The target is RimI from actinomycetes, an enzyme that acetylates ribosomal protein S18. The site of interest is a pair of neighbouring helices and an adjoining loop, where leucines and alanines lie among arginines.

Target sequence: MPTQVTARPLTASDRELLRTATLANVNWTGEQRFTARDVDERPDLRHYTVFRPGRGDLGFVAERQGLVVGVVWALLLGAEDPGYGFVADGVPELGLCVWSGYRGQGIGGRLLRQALAEARRRGVRQVSLSVEAGNPSVRLYRAAGFAPVPGAAAGTMAVDL

The starting design is a helical minibinder of 73 residues: MKKIKKKIKKDLKKIEKGVEKGGDVEELLEAVEELINESEYYYQRTDDEKDYAFLFKVEFRLVEIQYDLEKLQ

The predicted pose of the binder on its target:
């Protein structure tokens, strides 16, 4: 972690920040392809905004001087409610978002390492994600060991823990 | 970058050995913090994919060690 950035566990009461992160992630190109209404109303987006620790979801919120600057979260969405990066039941799907003013400072990498370390401690054997072609985050995911999943939807990557 | 990676790898191994031997927790936590900071310095300054992967793996291991040491306090 940068010396000024701290992390706290994500909780079920953090829905608003997950809503913000989901919207930013789907609009990663800078174009407003999706609206806040889309995130609230489309089931394929809305489920990323609901954090359920009792399901086994895990996540961390990065803060700097009391302000949220980023989030990582891994959700155990099932086959009957799959995310874009769904691989199998029991494989959590990871999202990562660093607020635009705070990128390039190593925050994303620290959050990702923290989430993967926690997943390993919990006995999680694999983590997946979905990333669109051209998204610069692919470089970070490859550095962490994520690789394309043969036969899965385009942009699906996974790492074994 | 080759010399730097060799030094970081050596320092990580030294920390790992210190943990295995039950060394001083506070001293080991300081060493972990120092190595994380050094790794972050180079992480922000490298363009090479293999260097990114190496530094990511080092810091991942250090986060795990930090967690284990903090539980002993």
């Amino acid at each position: 972690m940068p010396t000024q950035v701290t992390a706290r566990p994500l909780t079920a009461s953090d829905r608003e920040l997950l809503r913000t992160a989901t919207l930013a992630n789907v609009n990663w190109t800078g174009e407003q392809r999706f609206t806040a209404r889309d995130v609230d109303e489309r089931p394929d987006l809305r489920h990323y905004t609901v954090f359920r620790p009792g399901r086994g979801d895990l996540g961390f919120v990065a803060e700097r001087q009391g302000l949220v600057v980023g989030v990582v979260w891994a959700l155990l969405l099932g086959a009957e409610d799959p995310g874009y990066g769904f691989v199998a039941d029991g494989v959590p799907e990871l999202g990562l978002c660093v607020w635009s003013g705070y990128r390039g400072q190593g925050i994303g990498g620290r959050l990702l390492r923290q989430a993967l370390a926690e997943a390993r401690r919990r006995g999680v054997r694999q983590v997946s994600l979905s990333v669109e072609a051209g998204n610069p985050s692919v470089r970070l995911y490859r550095a962490a060991g994520f690789a394309p999943v043969p036969g899965a939807a385009a942009g699906t990557m996974a790492v074994d823990l | 970058m080759k010399k730097i990676k060799k030094k970081i790898k050596k320092d990580l191994k030294k920390i790992e050995k210190g943990v295995e031997k039950g060394g001083d927790v506070e001293e080991l936590l300081e060493a972990v913090e120092e190595l994380i900071n050094e790794s972050e310095y180079y992480y922000q300054r490298t363009d090479d994919e293999k260097d990114y992967a190496f530094l990511f793996k080092v810091e991942f291991r250090l986060v795990e060690i930090q967690y284990d040491l903090e539980k002993l306090q």

All structures and binding effects here are computed, not measured. The starting design has no reliable pose on the target, and it is the current lead until a variant outranks it.

## Variant 1: F56Y, F60M, E64A

Following F56Y, F60M and E64A, predicted affinity decreases relative to the start. Along one face of the binder's third helix, these swaps add a hydroxyl, trade a ring for a flexible chain and remove a charge. Neither design docks convincingly, so contacts cannot explain the drop.

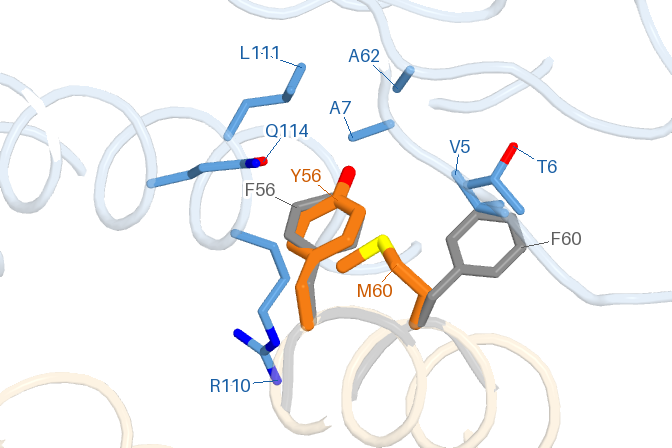
F56Y and F60M, with the old binder laid onto the new pose, showing old side chains in gray, new ones in orange and target residues, including Arg110, Leu111 and Gln114, in blue. Only one of the repeated predictions is pictured each time, with dashes for its possible hydrogen bonds; a bond that most other predictions lack is treated as absent in the text.

## Variant 2: A53M, F56Y, Y67E

In silico, A53M, F56Y and Y67E together should lower affinity. The third helix gains bulk at 53, a hydroxyl at 56 and an acid at 67. Its placement remains uncertain, and no single swap can be blamed.

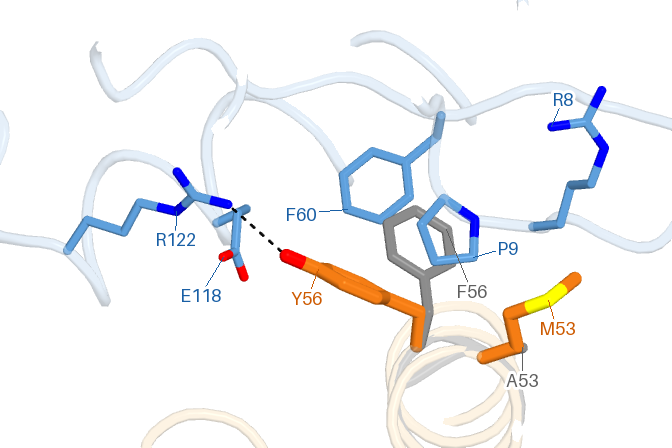
F56Y and A53M, with the old binder laid onto the new pose, beside target Arg8, Phe60 and Glu118.

## Variant 3: Y43F, Q44V, E59R

The combination of Y43F, Q44V and E59R impairs predicted binding. The second helix becomes less polar, and a charge on the third is reversed. An extra arginine may suit this basic site poorly, but there is no dependable pose to check that against.

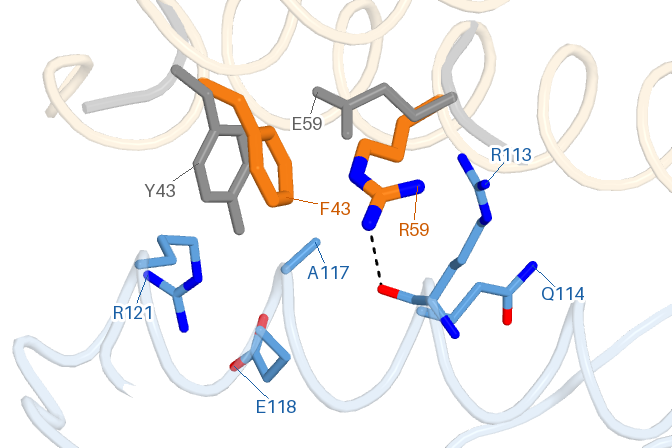
E59R and Y43F, with the old binder laid onto the new pose, beside target Arg113, Gln114 and Glu118.

## Variant 4: F56L

Introducing F56L lowers the binder's computed affinity. Leucine keeps this third-helix position hydrophobic but offers less surface than the ring. That may matter, although the binder's position is unresolved with either residue.

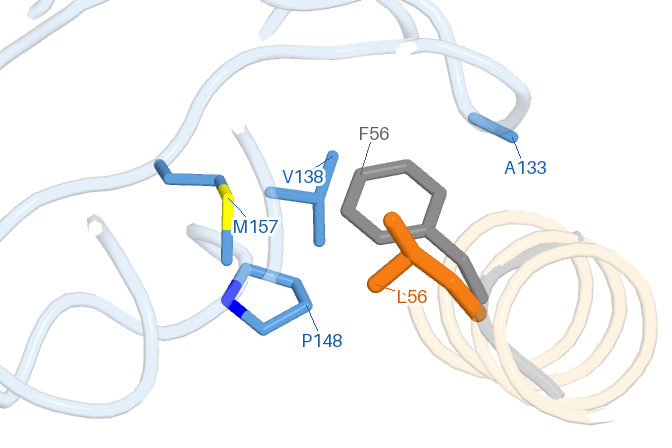
F56L, with the old binder laid onto the new pose, beside target Val138, Pro148 and Met157.

## Variant 5: E40I

Should E40I be adopted, the target is expected to be held more weakly. An acid on the second helix becomes a branched hydrophobic residue. Again, no settled pose accounts for the loss.

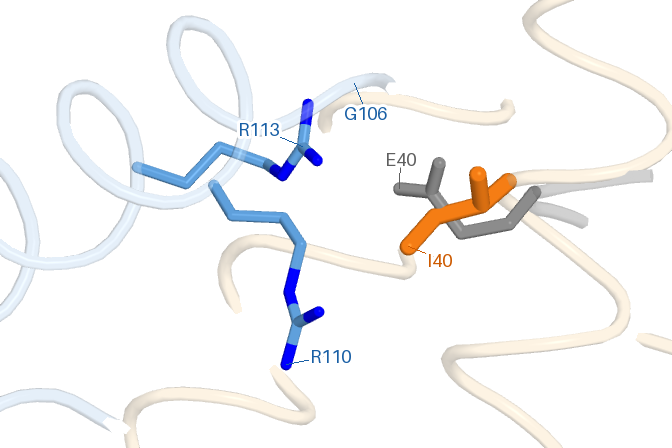
E40I with target Gly106, Arg110 and Arg113.

## Variant 6: Y52F

Following Y52F, modelled affinity falls below that of the start. Only a hydroxyl is removed from the third helix, and the docking is too uncertain to say what it contributes.

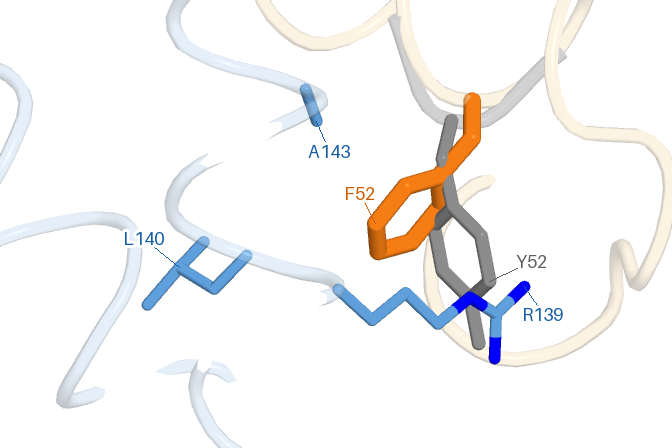
Y52F with target Arg139, Leu140 and Ala143.

## Variant 7: Y67M

In silico, Y67M should raise affinity greatly. The binder now takes a well-defined pose, with Met67, late in its third helix, resting against target Ala117 and Arg121. A slim, flexible side chain plausibly fits over the alanine and along the arginine's aliphatic stem better than a rigid phenol does. This variant becomes the current lead.

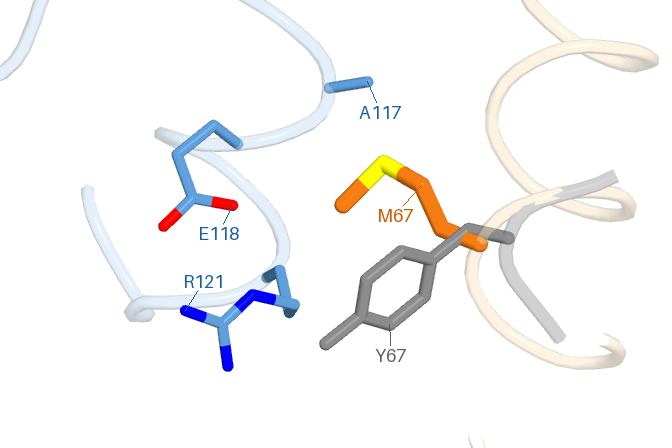
Y67M with target Ala117, Glu118 and Arg121.

## Variant 8: E40L

E40L is worth a look, because it severely impairs predicted binding. In the current lead, binder Glu40 lies against target Arg110 and forms a salt bridge with Arg113. Leucine cannot pair with a charge, and the defined pose is lost. Since leucine is comfortable in helices, the missing carboxylate is the likelier cause.

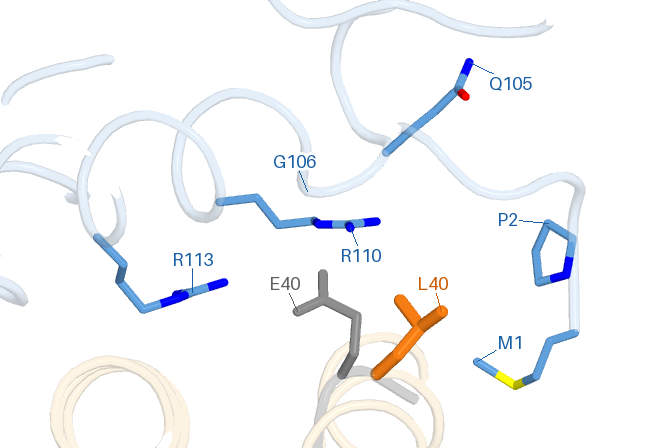
E40L, laid onto the earlier design's pose, with target Gly106, Arg110 and Arg113.

## Variant 9: E40S, E59M, E64D

Introducing E40S, E59M and E64D sharply lowers computed affinity. In the current lead, binder Glu40 and Glu59 both pair with target Arg113, while binder Glu64 pairs with target Arg120. The swaps remove the first two acids and shorten the third, leaving no reliable pose. Weaker charge pairing is a reasonable reading, though the effects cannot be separated.

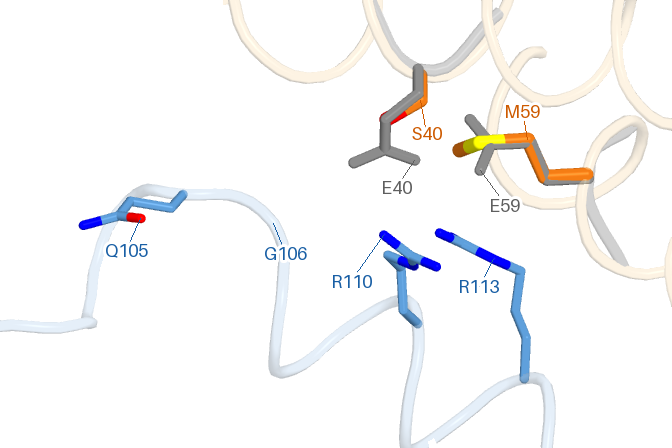
E40S and E59M, laid onto the earlier design's pose, with target Gln105, Arg110 and Arg113.

## Variant 10: E49D, E59L, F60L

Should E49D, E59L and F60L be adopted, the target is predicted to be held much more tightly. All sit on the third helix. The shorter acid at 49 moves its salt bridge from target Arg142 to Arg139. Binder Leu59 gives up the salt bridge to target Arg113 but still lies against that residue. Binder Leu60 touches target Arg113 and Ala117, whereas the phenylalanine also reaches Leu116 and Arg120.

Contacts alone hardly explain the gain. The leucines may let the helix seat more comfortably, but no swap can be credited individually. All three join Met67 in the current lead.

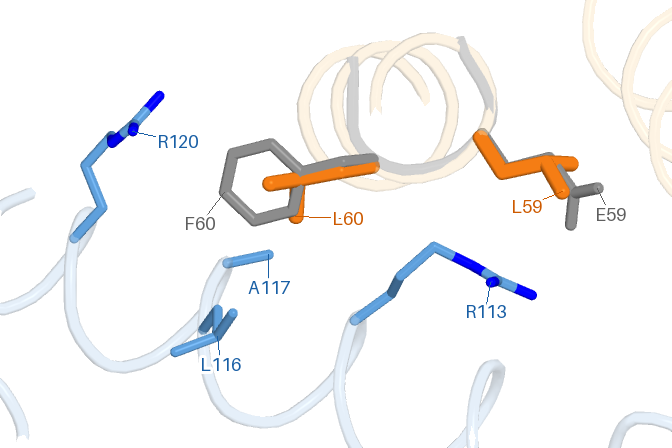
F60L and E59L with target Arg113, Leu116, Ala117 and Arg120.

## Variant 11: Q44K, D49R, L60Y

Following Q44K, D49R and L60Y, predicted affinity drops steeply. In the current lead, binder Gln44 hydrogen-bonds to the backbone of target Gln105 and touches Gly106, while binder Asp49 pairs with target Arg139. The variant brings positive charge toward a basic surface and puts a large ring where binder Leu60 meets target Arg113 and Ala117. Repulsion, crowding or both could explain why it no longer docks convincingly.

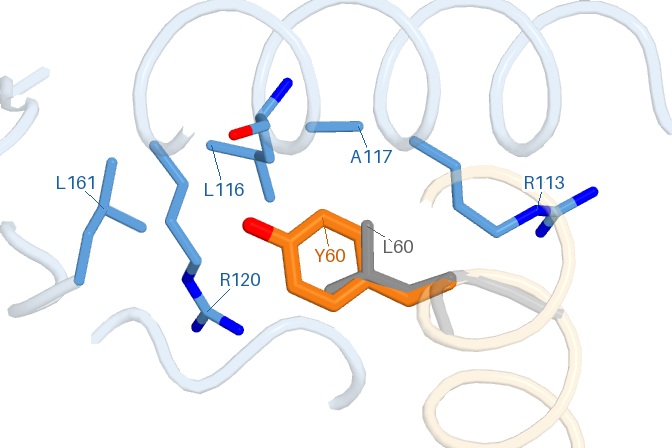
L60Y, laid onto the earlier design's pose, with target Arg113, Leu116, Ala117 and Arg120.

## Variant 12: E40P

In silico, E40P should lower affinity substantially. The salt bridge to target Arg113 disappears, and proline makes no lasting contact. Elsewhere, binder Asp47 gains a salt bridge to target Arg139, but binder Tyr52 and Ala53 both leave target Ala143. Proline lacks the amide hydrogen a helix needs, so it may distort the second helix and shift the interface as well as removing the charge.

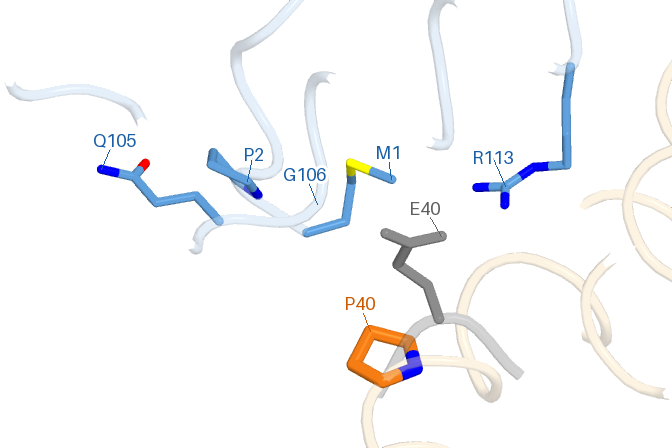
E40P with target Gln105, Gly106 and Arg113.

## Variant 13: F56T, L59E, M67D

Together, F56T, L59E and M67D strongly impair modelled binding. In the current lead, binder Phe56 nestles between the target helices, against Gly109, Leu112, Arg113 and Leu116 on one side and Leu140, Ala143 and Ala144 on the other. Threonine is probably too small to fill that space. Acids also replace the nonpolar side chains lying on target Arg113, Ala117 and Arg121, so the loss of a clear pose cannot be assigned to position 56 alone.

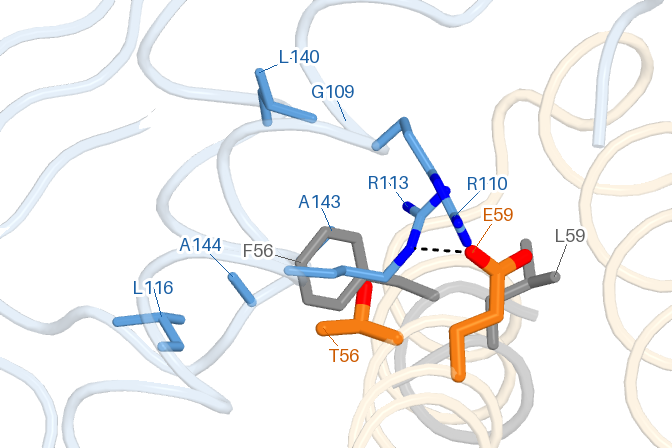
F56T and L59E with target Arg113, Leu116, Leu140 and Ala143.

## Variant 14: A53F

Introducing A53F keeps predicted affinity about the same. Binder Ala53 touches target Ala143, and phenylalanine extends that contact to Arg142, while binder Met67 loses touch with target Arg121. The gain and loss may offset each other. The current lead keeps its alanine.

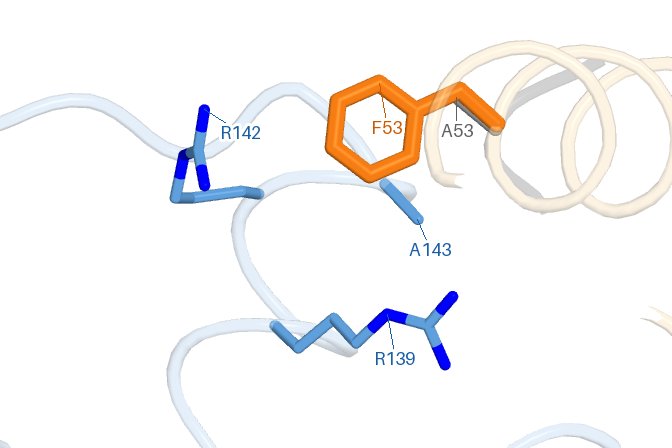
A53F with target Arg139, Arg142 and Ala143.

## Variant 15: L59D

Should L59D be adopted, the target is expected to be held far more weakly. Binder Leu59 lies along target Arg113, and with aspartate the pose becomes uncertain. An acid is not ruled out here, since glutamate pairs with that arginine in an earlier lead. Aspartate, however, is shorter than glutamate, offers less nonpolar surface than leucine and favors helices less than either, which may explain the loss.

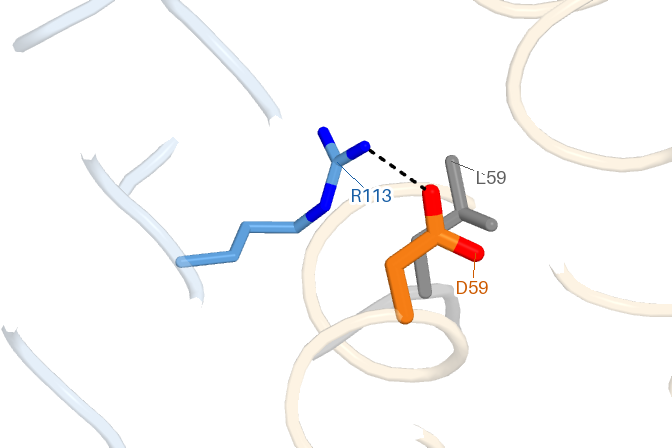
L59D with target Arg113.

## Variant 16: Y43E

Following Y43E, predicted affinity increases over the current lead. Binder Tyr43, on the second helix, only grazes target Gly109, Arg113 and Leu140, whereas glutamate forms a salt bridge with Arg113. Binder Glu40 also gains packing and a salt bridge with target Arg110. These gains appear to outweigh the loss of a backbone hydrogen bond between binder Asp47 and target Arg139, and of binder Met67's contact with target Arg121. The swap is kept.

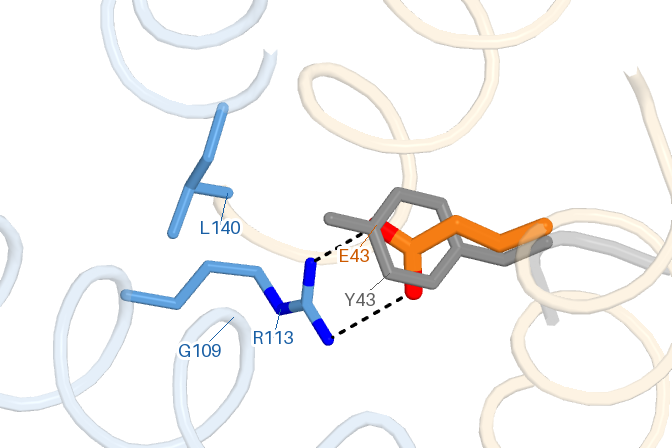
Y43E with target Gly109, Arg113 and Leu140.

## What the target asks of a binder

The best design overall is variant 16, which carries Y43E, E49D, E59L, F60L and Y67M. It ranks far above the start and has a confidently predicted interface.

Final sequence: MKKIKKKIKKDLKKIEKGVEKGGDVEELLEAVEELINESEYYEQRTDDDKDYAFLFKVLLRLVEIQMDLEKLQ

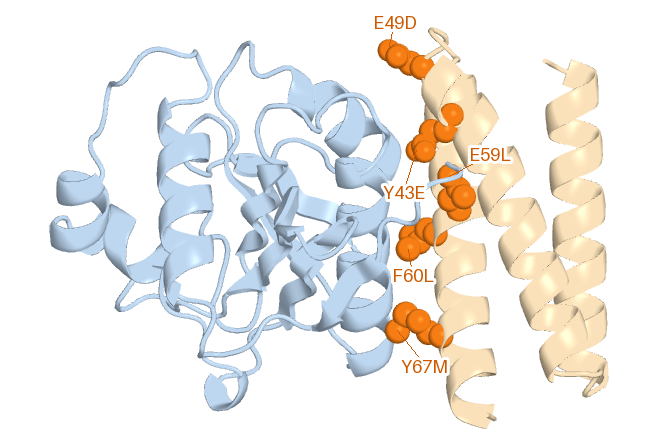
The final complex, with the target in pale blue, the binder in pale orange and side chains that differ from the start as orange spheres.

The predictions favor a hydrophobic stripe along the binder's third helix. At its centre, the Phe56 ring sits among the leucines and alanines of both target helices, with binder Tyr52 and Ala53 covering target Ala143. Further along, aliphatic side chains are favored: Leu59 against target Arg113, Leu60 against target Arg113, Leu116 and Ala117, and Met67 against target Ala117 and Glu118. Single swaps support the choices at 52, 56, 59 and 67, while Leu60 is supported only as part of a group.

Around that stripe, the predictions favor acids that reach the target's arginines. Binder Glu40 pairs with Arg110 and Arg113, Glu43 with Arg113, Asp49 with Arg139, and Glu64 with Arg120. Binder Lys71 remains close to the like charge of target Arg121, a possible liability that no variant tests.

The predictions argue against removing the acid at binder position 40, shrinking the side chain at 56, or placing aspartate at 59 or tyrosine at 67. Added positive charge also fares poorly, though it appears only alongside other swaps, and a ring at 53 brings no computed benefit.